Interviewer: The target is ribosomal RNA large subunit methyltransferase H, from Pseudomonadota.

Target sequence: MKITIINIANKMPSWVEDGCNEYLKRINRGKYSCQILEIKCDKNNKRSALENMELEAKKIELAIPHGSFVIALDERGKSLDSIKFAHLLEKTTLDTPQICFIIGGADGIHPSLRAKAHLNISLSAFVFPHALVRVIILEQVYRAISILENHPYHRE

Starting nanobody, numbered sequentially: QVQLVESGGGSVQAGGSLRLSCAASGVAPRFVLMGWFRQAPGKQREFVAAIIVRFGPTYYADSVKGRFTITRDNAKNTMYLQMDSLKPEDTAVYYCNALAFDSDGKMPLYWGQGTQVTVSS

Folding the sequences together gives this model.
């Protein structure tokens, strides 16, 4: 199973990168592979939020690996249920070799891209700085893998 | 349902220190992230610090980095905020929060009731 996380960000503090790498090491030691693709925001103060989201959506669509099950992280999506998420991951692995998570920029994910996603998931984490969302989704992915492999991480 | 209770607030002179605690209880809570926010009178609530439970690093707002330290005791389900070199602008109600799985497997965001911190000149 290949897992790709597409993230729109201008800068990533080194401690965020370290947190991401800690989880990536643990995910990547088994039958799963996980990578983060960082896409820079195109900063232009003359464009509206919607125009920025549209340009970001075009870059995101080009980066999505072919044949991916696409999950958008959006405040309007469904709440995350760790057990149901683990079962989704298991079922998707049988039918689709790739999962792709999309984390939008500061303005969110363009509606056309949200509509094309196979699933929209909401994180209550939106009150936290945007940079933390990456670490949170990696933790959720590792927790789901731990459930499927019956690793004590998910029980602690 | 997860319940969060802050303690350790109070009054202190500038340059002083306080240690806040956030005790968490509930039926089999499984925490993902715990954090601190604060709200000064007439201002919006602002992020202070966060810790990802297990393996995760700590995060700090620029205004407190180097002065505040967030830690967690996994055995007690308690989070701490050590606040050193306090300034009058740190005066606020401090709230803890947490992302935790509930008994239905959802991951809501929980807030405490807040604790007052007052820093005088």
């Amino acid at each position: 199973m290949k897992i790709t996380i597409i993230n729109i960000a201008n800068k990533m503090p080194s401690w965020v990168e370290d947190g991401c790498n800690e989880y990536l090491k643990r995910i990547n030691r088994g039958k799963y592979s996980c990578q983060i693709l960082e896409i820079k925001c195109d900063k232009n103060n003359k464009r509206s939020a919607l125009e920025n989201m549209e340009l970001e959506a075009k870059k995101i669509e080009l980066a999505i690996p072919h044949g991916s099950f696409v999950i958008a992280l959006d405040e309007r999506g469904k709440s995350l249920d760790s057990i149901k998420f683990a079962h989704l991951l298991e079922k998707t692995t049988l039918d689709t070799p790739q999962i792709c998570f999309i984390i939008g920029g500061a303005d969110g994910i363009h509606p056309s891209l949200r509509a094309k996603a196979h699933l929209n998931i909401s994180l209550s984490a939106f009150v936290f700085p945007h940079a933390l969302v990456r670490v949170i989704i990696l933790e959720q992915v590792y927790r789901a893998i731990s459930i499927l492999e019956n690793h004590p991480y998910h029980r602690e | 349902q997860v319940q969060l209770v802050e303690s350790g607030g109070g009054s202190v002179q500038a340059g002083g220190s306080l240690r806040l605690s956030c005790a968490a209880s509930g039926v089999a809570p499984r925490f993902v992230l715990m954090g601190w926010f604060r709200q000064a009178p007439g201002k919006q609530r602002e992020f202070v610090a966060a810790i990802i439970v297990r393996f995760g690093p700590t995060y700090y707002a620029d205004s407190v980095k180097g002065r505040f330290t967030i830690t967690r005791d996994n055995a007690k389900n308690t989070m701490y905020l050590q606040m050193d070199s306090l300034k009058p602008e740190d005066t606020a109600v401090y709230y803890c929060n947490a992302l935790a799985f509930d008994s239905d497997g959802k991951m809501p965001l929980y807030w405490g009731q807040g604790t007052q911190v007052t820093v005088s000149s």

Designer: All structures and binding changes here are computed predictions, not measurements.

Interviewer: Does the R30D variant hold the target more tightly?

Designer: Seemingly not; its predicted grip stays similar. In CDR1, R30 hydrogen-bonds to the backbone of target H154 and R155. Aspartate instead forms a salt bridge with target R143, perhaps an even trade. We keep the starting design.

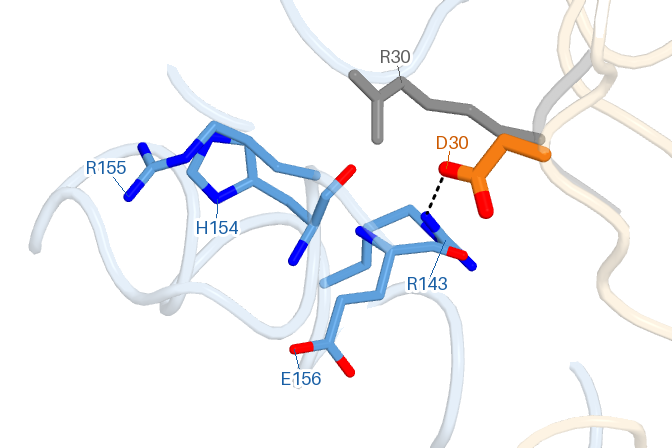
R30D near target R143, H154 and R155, with the old side chain gray, the new orange and target residues blue. Only one of the repeated predictions is pictured each time, with dashes for its possible hydrogen bonds; only those that persist from model to model count as bonds in the text.

Interviewer: Will the target be bound less tightly after F101H?

Designer: No, more tightly, the model predicts. In CDR3, phenylalanine rests against target S82 and R143. Histidine keeps a ring but adds hydrogen bonds to target E139 and R143, which probably suits this polar patch. This becomes the running best.

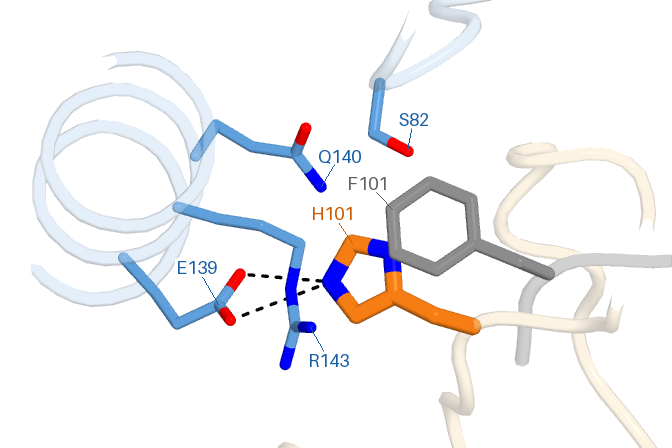
F101H with target S82, E139, Q140 and R143.

Interviewer: Does binding get worse or better with I52M?

Designer: Most likely neither, by prediction. Both hydrophobic side chains lie against target V135 from CDR2, so I52 stays.

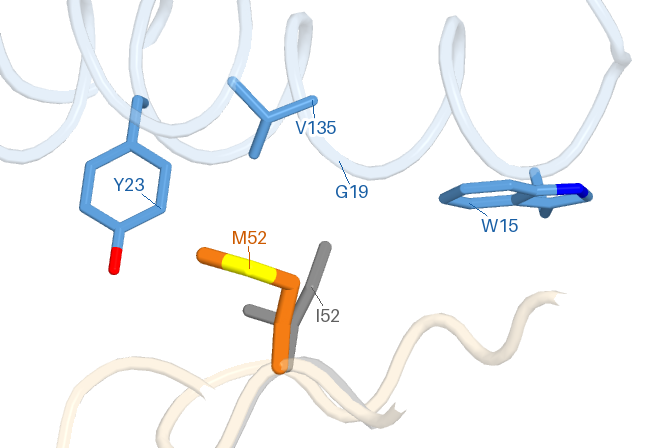
I52M with target Y23 and V135.

Interviewer: Does Y59F lose or gain affinity relative to the running best?

Designer: Neither gain nor loss is predicted. This CDR2 ring keeps target W15 and exchanges P129 for V16 and L132. The hydroxyl seems dispensable, but the change is not adopted.

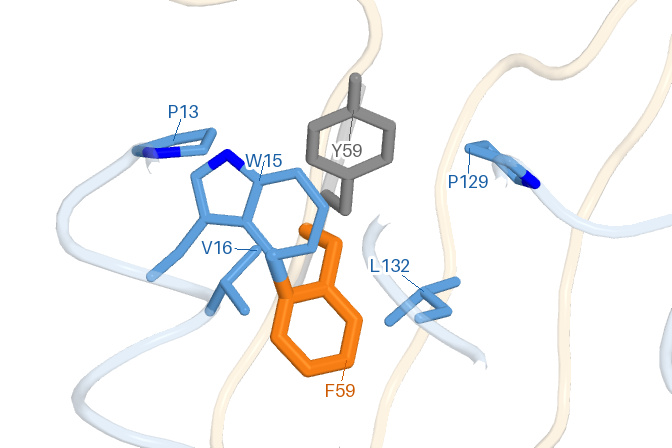
Y59F with target W15, V16, P129 and L132.

Interviewer: Judge L33Y, R54D and D104E together: does binding drop?

Designer: Yes, predicted binding drops sharply. In the running best, CDR1's L33 contacts target F128 and I136, CDR2's R54 pairs with target E156, and CDR3's D104 only grazes the surface. The variant cannot be placed reliably. Charge repulsion at 54 or crowding at 33 could be responsible, and we discard all three.

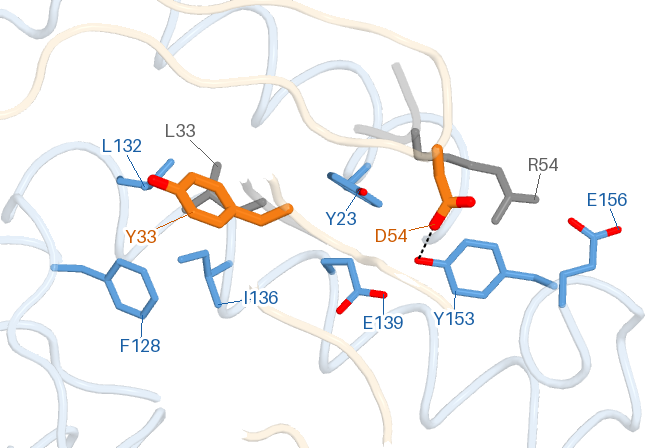
R54D and L33Y with target F128, I136, Y153 and E156.

Interviewer: Would I52M, P57L and P108D make a stronger or weaker candidate?

Designer: Stronger, the prediction suggests. M52 now reaches target G19 and Y23 as well as V135. In CDR2, L57 meets target D18, where proline only brushed W15 and G19. Position 108 in CDR3 still hardly touches target S124. Broader helix coverage may help, though I52M alone was neutral and no single change can take the credit. All three carry forward.

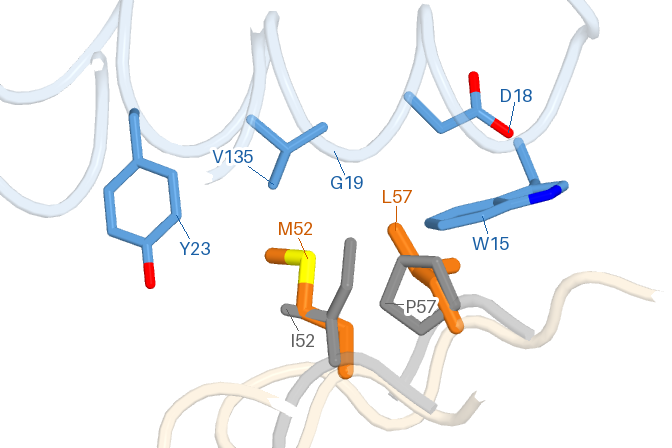
I52M and P57L with target D18, G19, Y23 and V135.

Interviewer: Do L33W, Y59W and M107S tighten the hold?

Designer: Seemingly not; the predicted grip loosens greatly. Beforehand, L33 contacts target F128, Y59 meets W15 and P129, and CDR3's M107 lies against L123, I136 and Q140. No dependable arrangement emerges afterward. The tryptophans may crowd the interface while serine leaves a gap. None is kept.

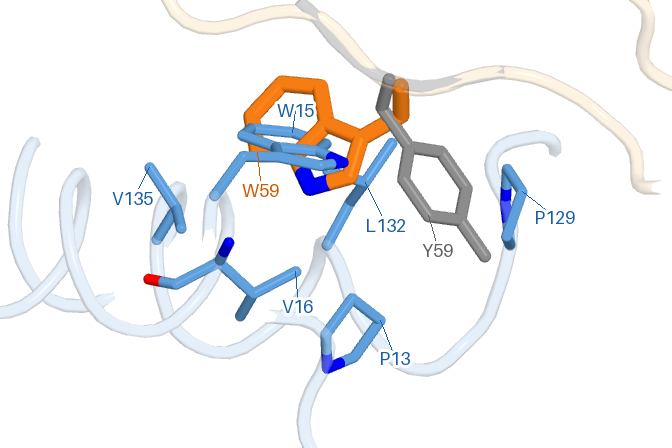
Y59W laid onto the earlier design's pose, with target W15, P129 and L132.

Interviewer: Is the target bound less tightly after L33V and L109Y?

Designer: Yes, less tightly in the model. V33 still contacts target F128. In CDR3, Y109 keeps leucine's contacts with target V127 and F128 and adds hydrogen bonds to the backbone of S124, F126 and V127. However, binder L99 loses target S124 and A125, and H101 loses a hydrogen bond it had by now with target Q140. The gains may come at the loop's expense, so both leucines stay.

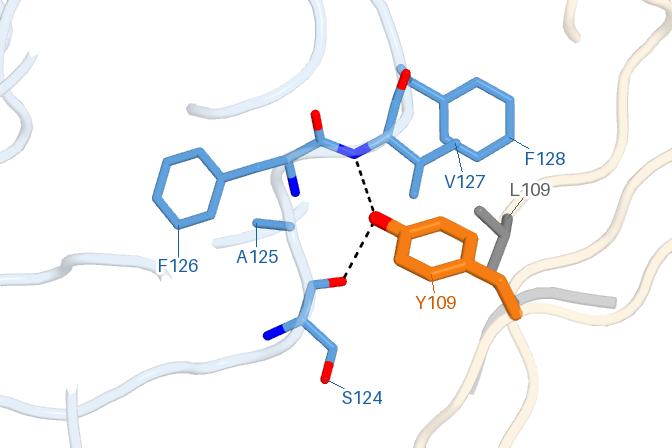
L109Y with target S124, F126, V127 and F128.

Interviewer: Is binding worse or better with N97Q?

Designer: Worse, most likely, in the model. At the base of CDR3, asparagine skims target V127 and F128, while the longer glutamine presses against them. Binder F47, L99 and M107 each lose a contact, suggesting that the extra length disturbs the fit. N97 stays.

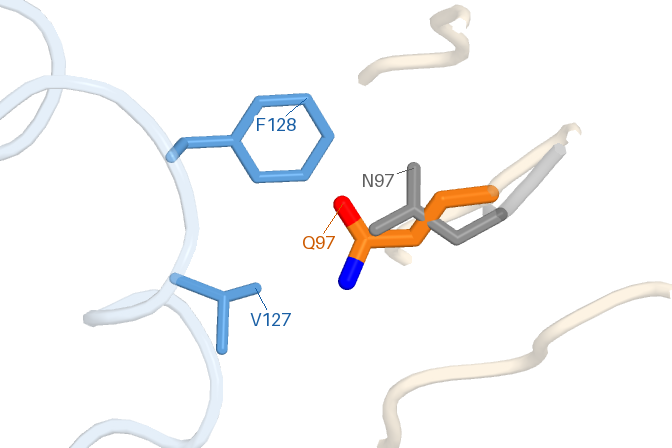
N97Q with target V127 and F128.

Interviewer: Do R54N and T58R lose or gain affinity?

Designer: They lose predicted affinity. N54 hydrogen-bonds to target Y153 but gives up the salt bridge with E156. In CDR2, T58's backbone hydrogen bond to target W15 also disappears, and R58 finds no lasting partner. Either loss could matter, and neither change is kept.

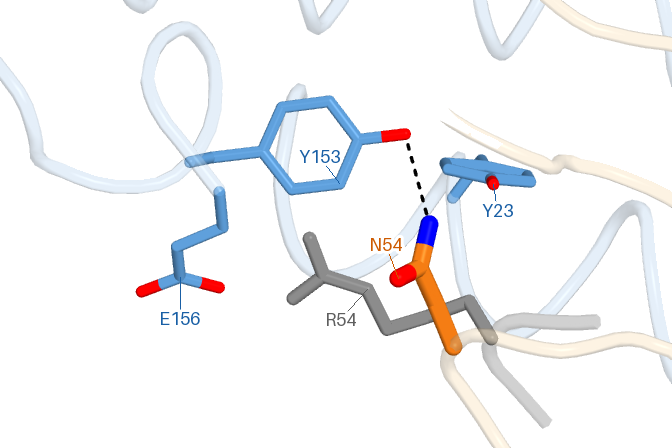
R54N with target Y153 and E156.

Interviewer: Judge F31I with Y59F: does binding drop?

Designer: No, it is predicted to climb. Position 31 in CDR1 makes no consistent target contact either way. F59 keeps target W15 and trades P129 for L132, while binder M107 gains a backbone hydrogen bond with target L80. Y59F was neutral on an earlier design, so F31I may act indirectly, but that is untested. Both join the running best.

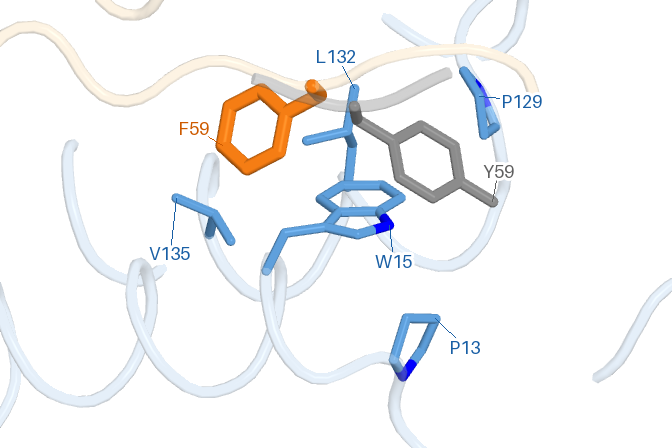
Y59F with target W15, P129 and L132.

Interviewer: Would R30N, L57Q and L99M be stronger or weaker?

Designer: Neither; the prediction seems equivalent. N30 loosens arginine's contact with target E156, Q57 adds a hydrogen bond to the backbone of target G19, and CDR3's M99 swaps target S124 for F128 while keeping I136. Gains and losses may cancel, and the running best stands.

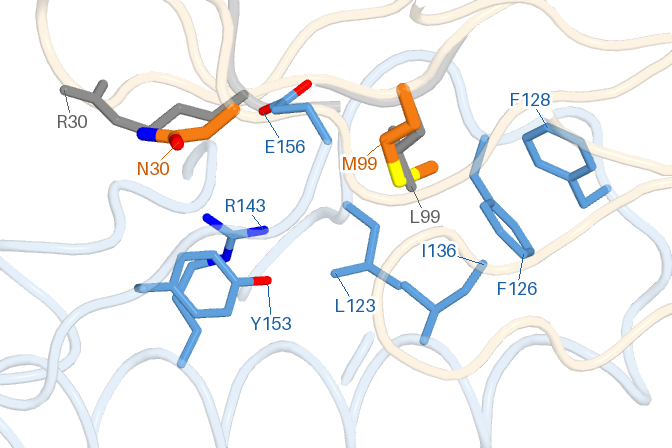
L99M and R30N with target F128, I136, R143 and E156.

Interviewer: Does the variant with L99T and D104R hold on more tightly?

Designer: Seemingly not; its modelled grip loosens. T99 hydrogen-bonds to the backbone of target A125 but loses leucine's contacts with S124 and I136, and binder H101 loses its bond to target Q140. Position 104 remains peripheral. A small polar residue may fill site 99 poorly, though its effect is not isolated. Both are dropped.

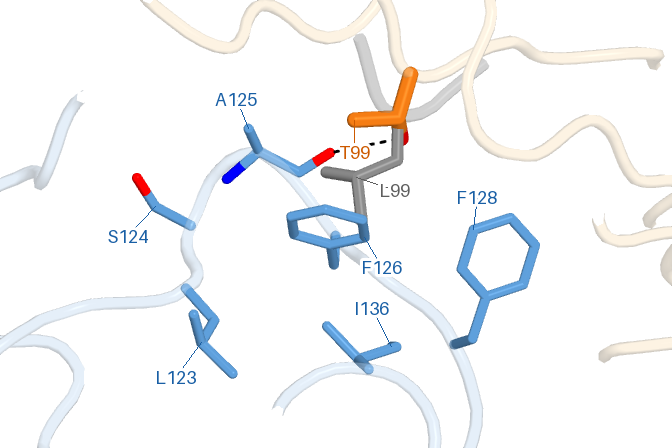
L99T with target S124, A125, F126 and I136.

Interviewer: Will binding be less tight after M107L?

Designer: No, it is expected to be tighter. Both residues nestle against target L80, L123 and Q140, with backbone hydrogen bonds to L80 and S124. The contacts do not explain the gain, although leucine's lower flexibility might. L107 is adopted.

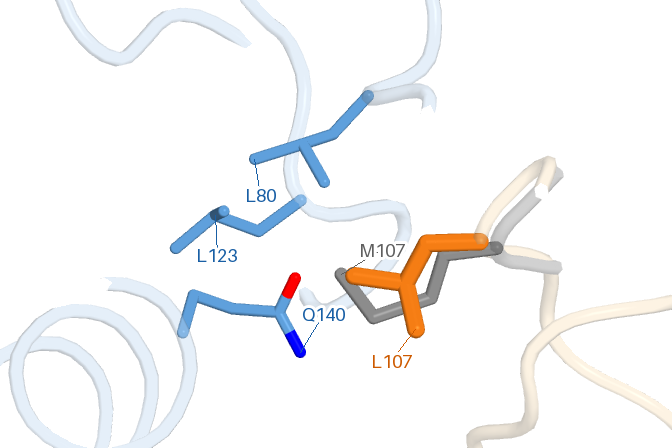
M107L with target L80, L123 and Q140.

Interviewer: Does binding get worse or better with L33F and F59E?

Designer: Much worse, the model says. F33 spreads from target F128 to L132, V135 and I136, but E59 keeps only W15, losing L132 and V135. Framework F37 and F47 also lose their contacts along target V127 to P129. Bulk at 33 may displace the binder, or a charge at 59 may sit badly on hydrophobic surface. Neither is kept.

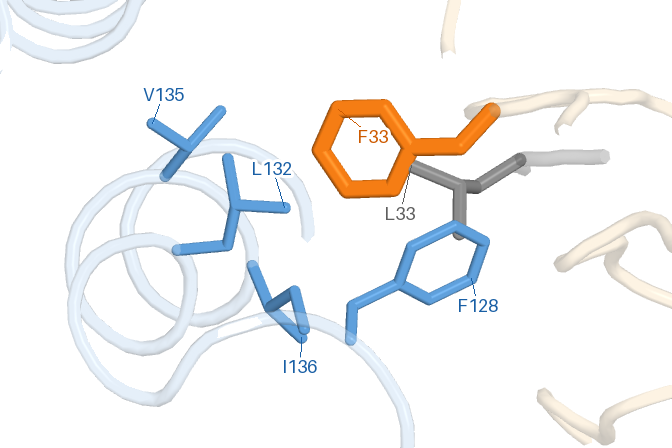
L33F with target F128, L132, V135 and I136.

Interviewer: Does F55Y lose or gain affinity?

Designer: Neither, as modelled. This CDR2 ring stays against target E22, Y23 and R26. Tyrosine adds a hydrogen bond to R26 but loses Y153, apparently an even exchange. F55 remains.

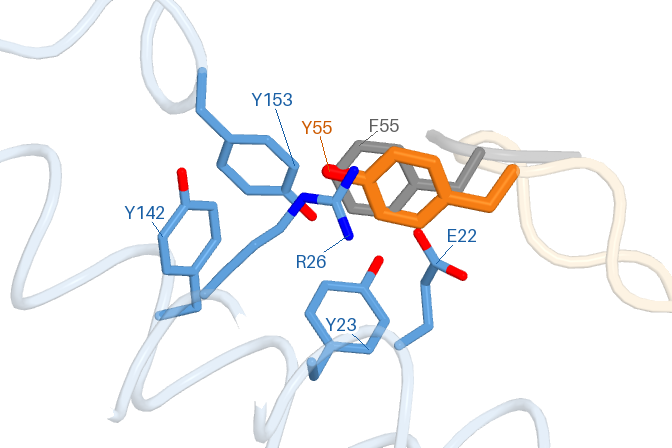
F55Y with target E22, Y23, R26 and Y153.

Interviewer: Judge M52F: does binding drop?

Designer: No, predicted binding holds steady. Phenylalanine keeps target V135 and swaps Y23 and E139 for I136. The site seems to tolerate several hydrophobic shapes, and M52 stays.

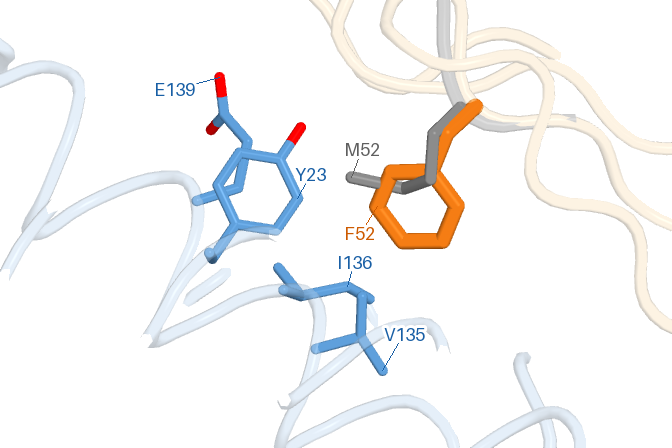
M52F with target Y23, V135, I136 and E139.

Interviewer: Which design is best overall?

Designer: The one carrying F31I, I52M, P57L, Y59F, F101H, M107L and P108D. It is predicted to bind far better than the start, with a confidently modelled interface.

Final sequence: QVQLVESGGGSVQAGGSLRLSCAASGVAPRIVLMGWFRQAPGKQREFVAAIMVRFGLTFYADSVKGRFTITRDNAKNTMYLQMDSLKPEDTAVYYCNALAHDSDGKLDLYWGQGTQVTVSS

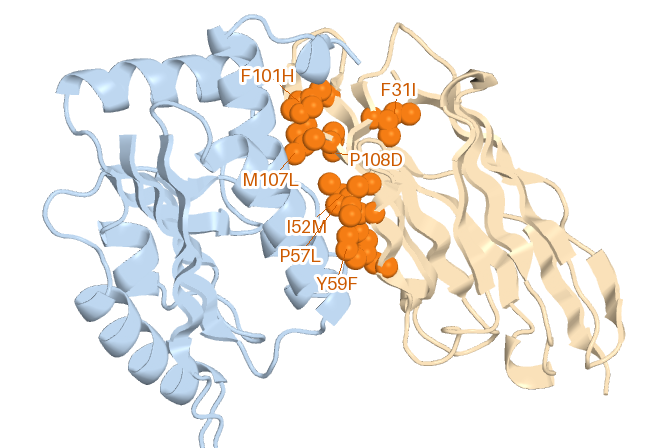
The final complex, target pale blue and binder pale orange, with side chains that differ from the start as orange spheres.

Interviewer: What does this target want from a binder?

Designer: The predictions favor broad hydrophobic coverage with a few well-placed polar groups. Binder L33, F37, F47 and L109 surround target V127 and F128. Position 52 takes a hydrophobic residue against target V135, while aromatic rings at 55 and 59 cover target Y23 and W15 respectively. Leucine or methionine appears to suit 99, and leucine is preferred at 107, beside target L80 and L123. Histidine at 101 suits the polar patch around target Q140 and R143, and arginine at 54 complements target E156.

The predictions disfavor lengthening N97 to glutamine. They also caution against aromatic bulk at 33, losing the positive charge at 54, a charge at 59, and small polar residues at 99 or 107, though each of these appears only alongside other changes. An added hydrogen bond seems to offer little when existing contacts are lost with it.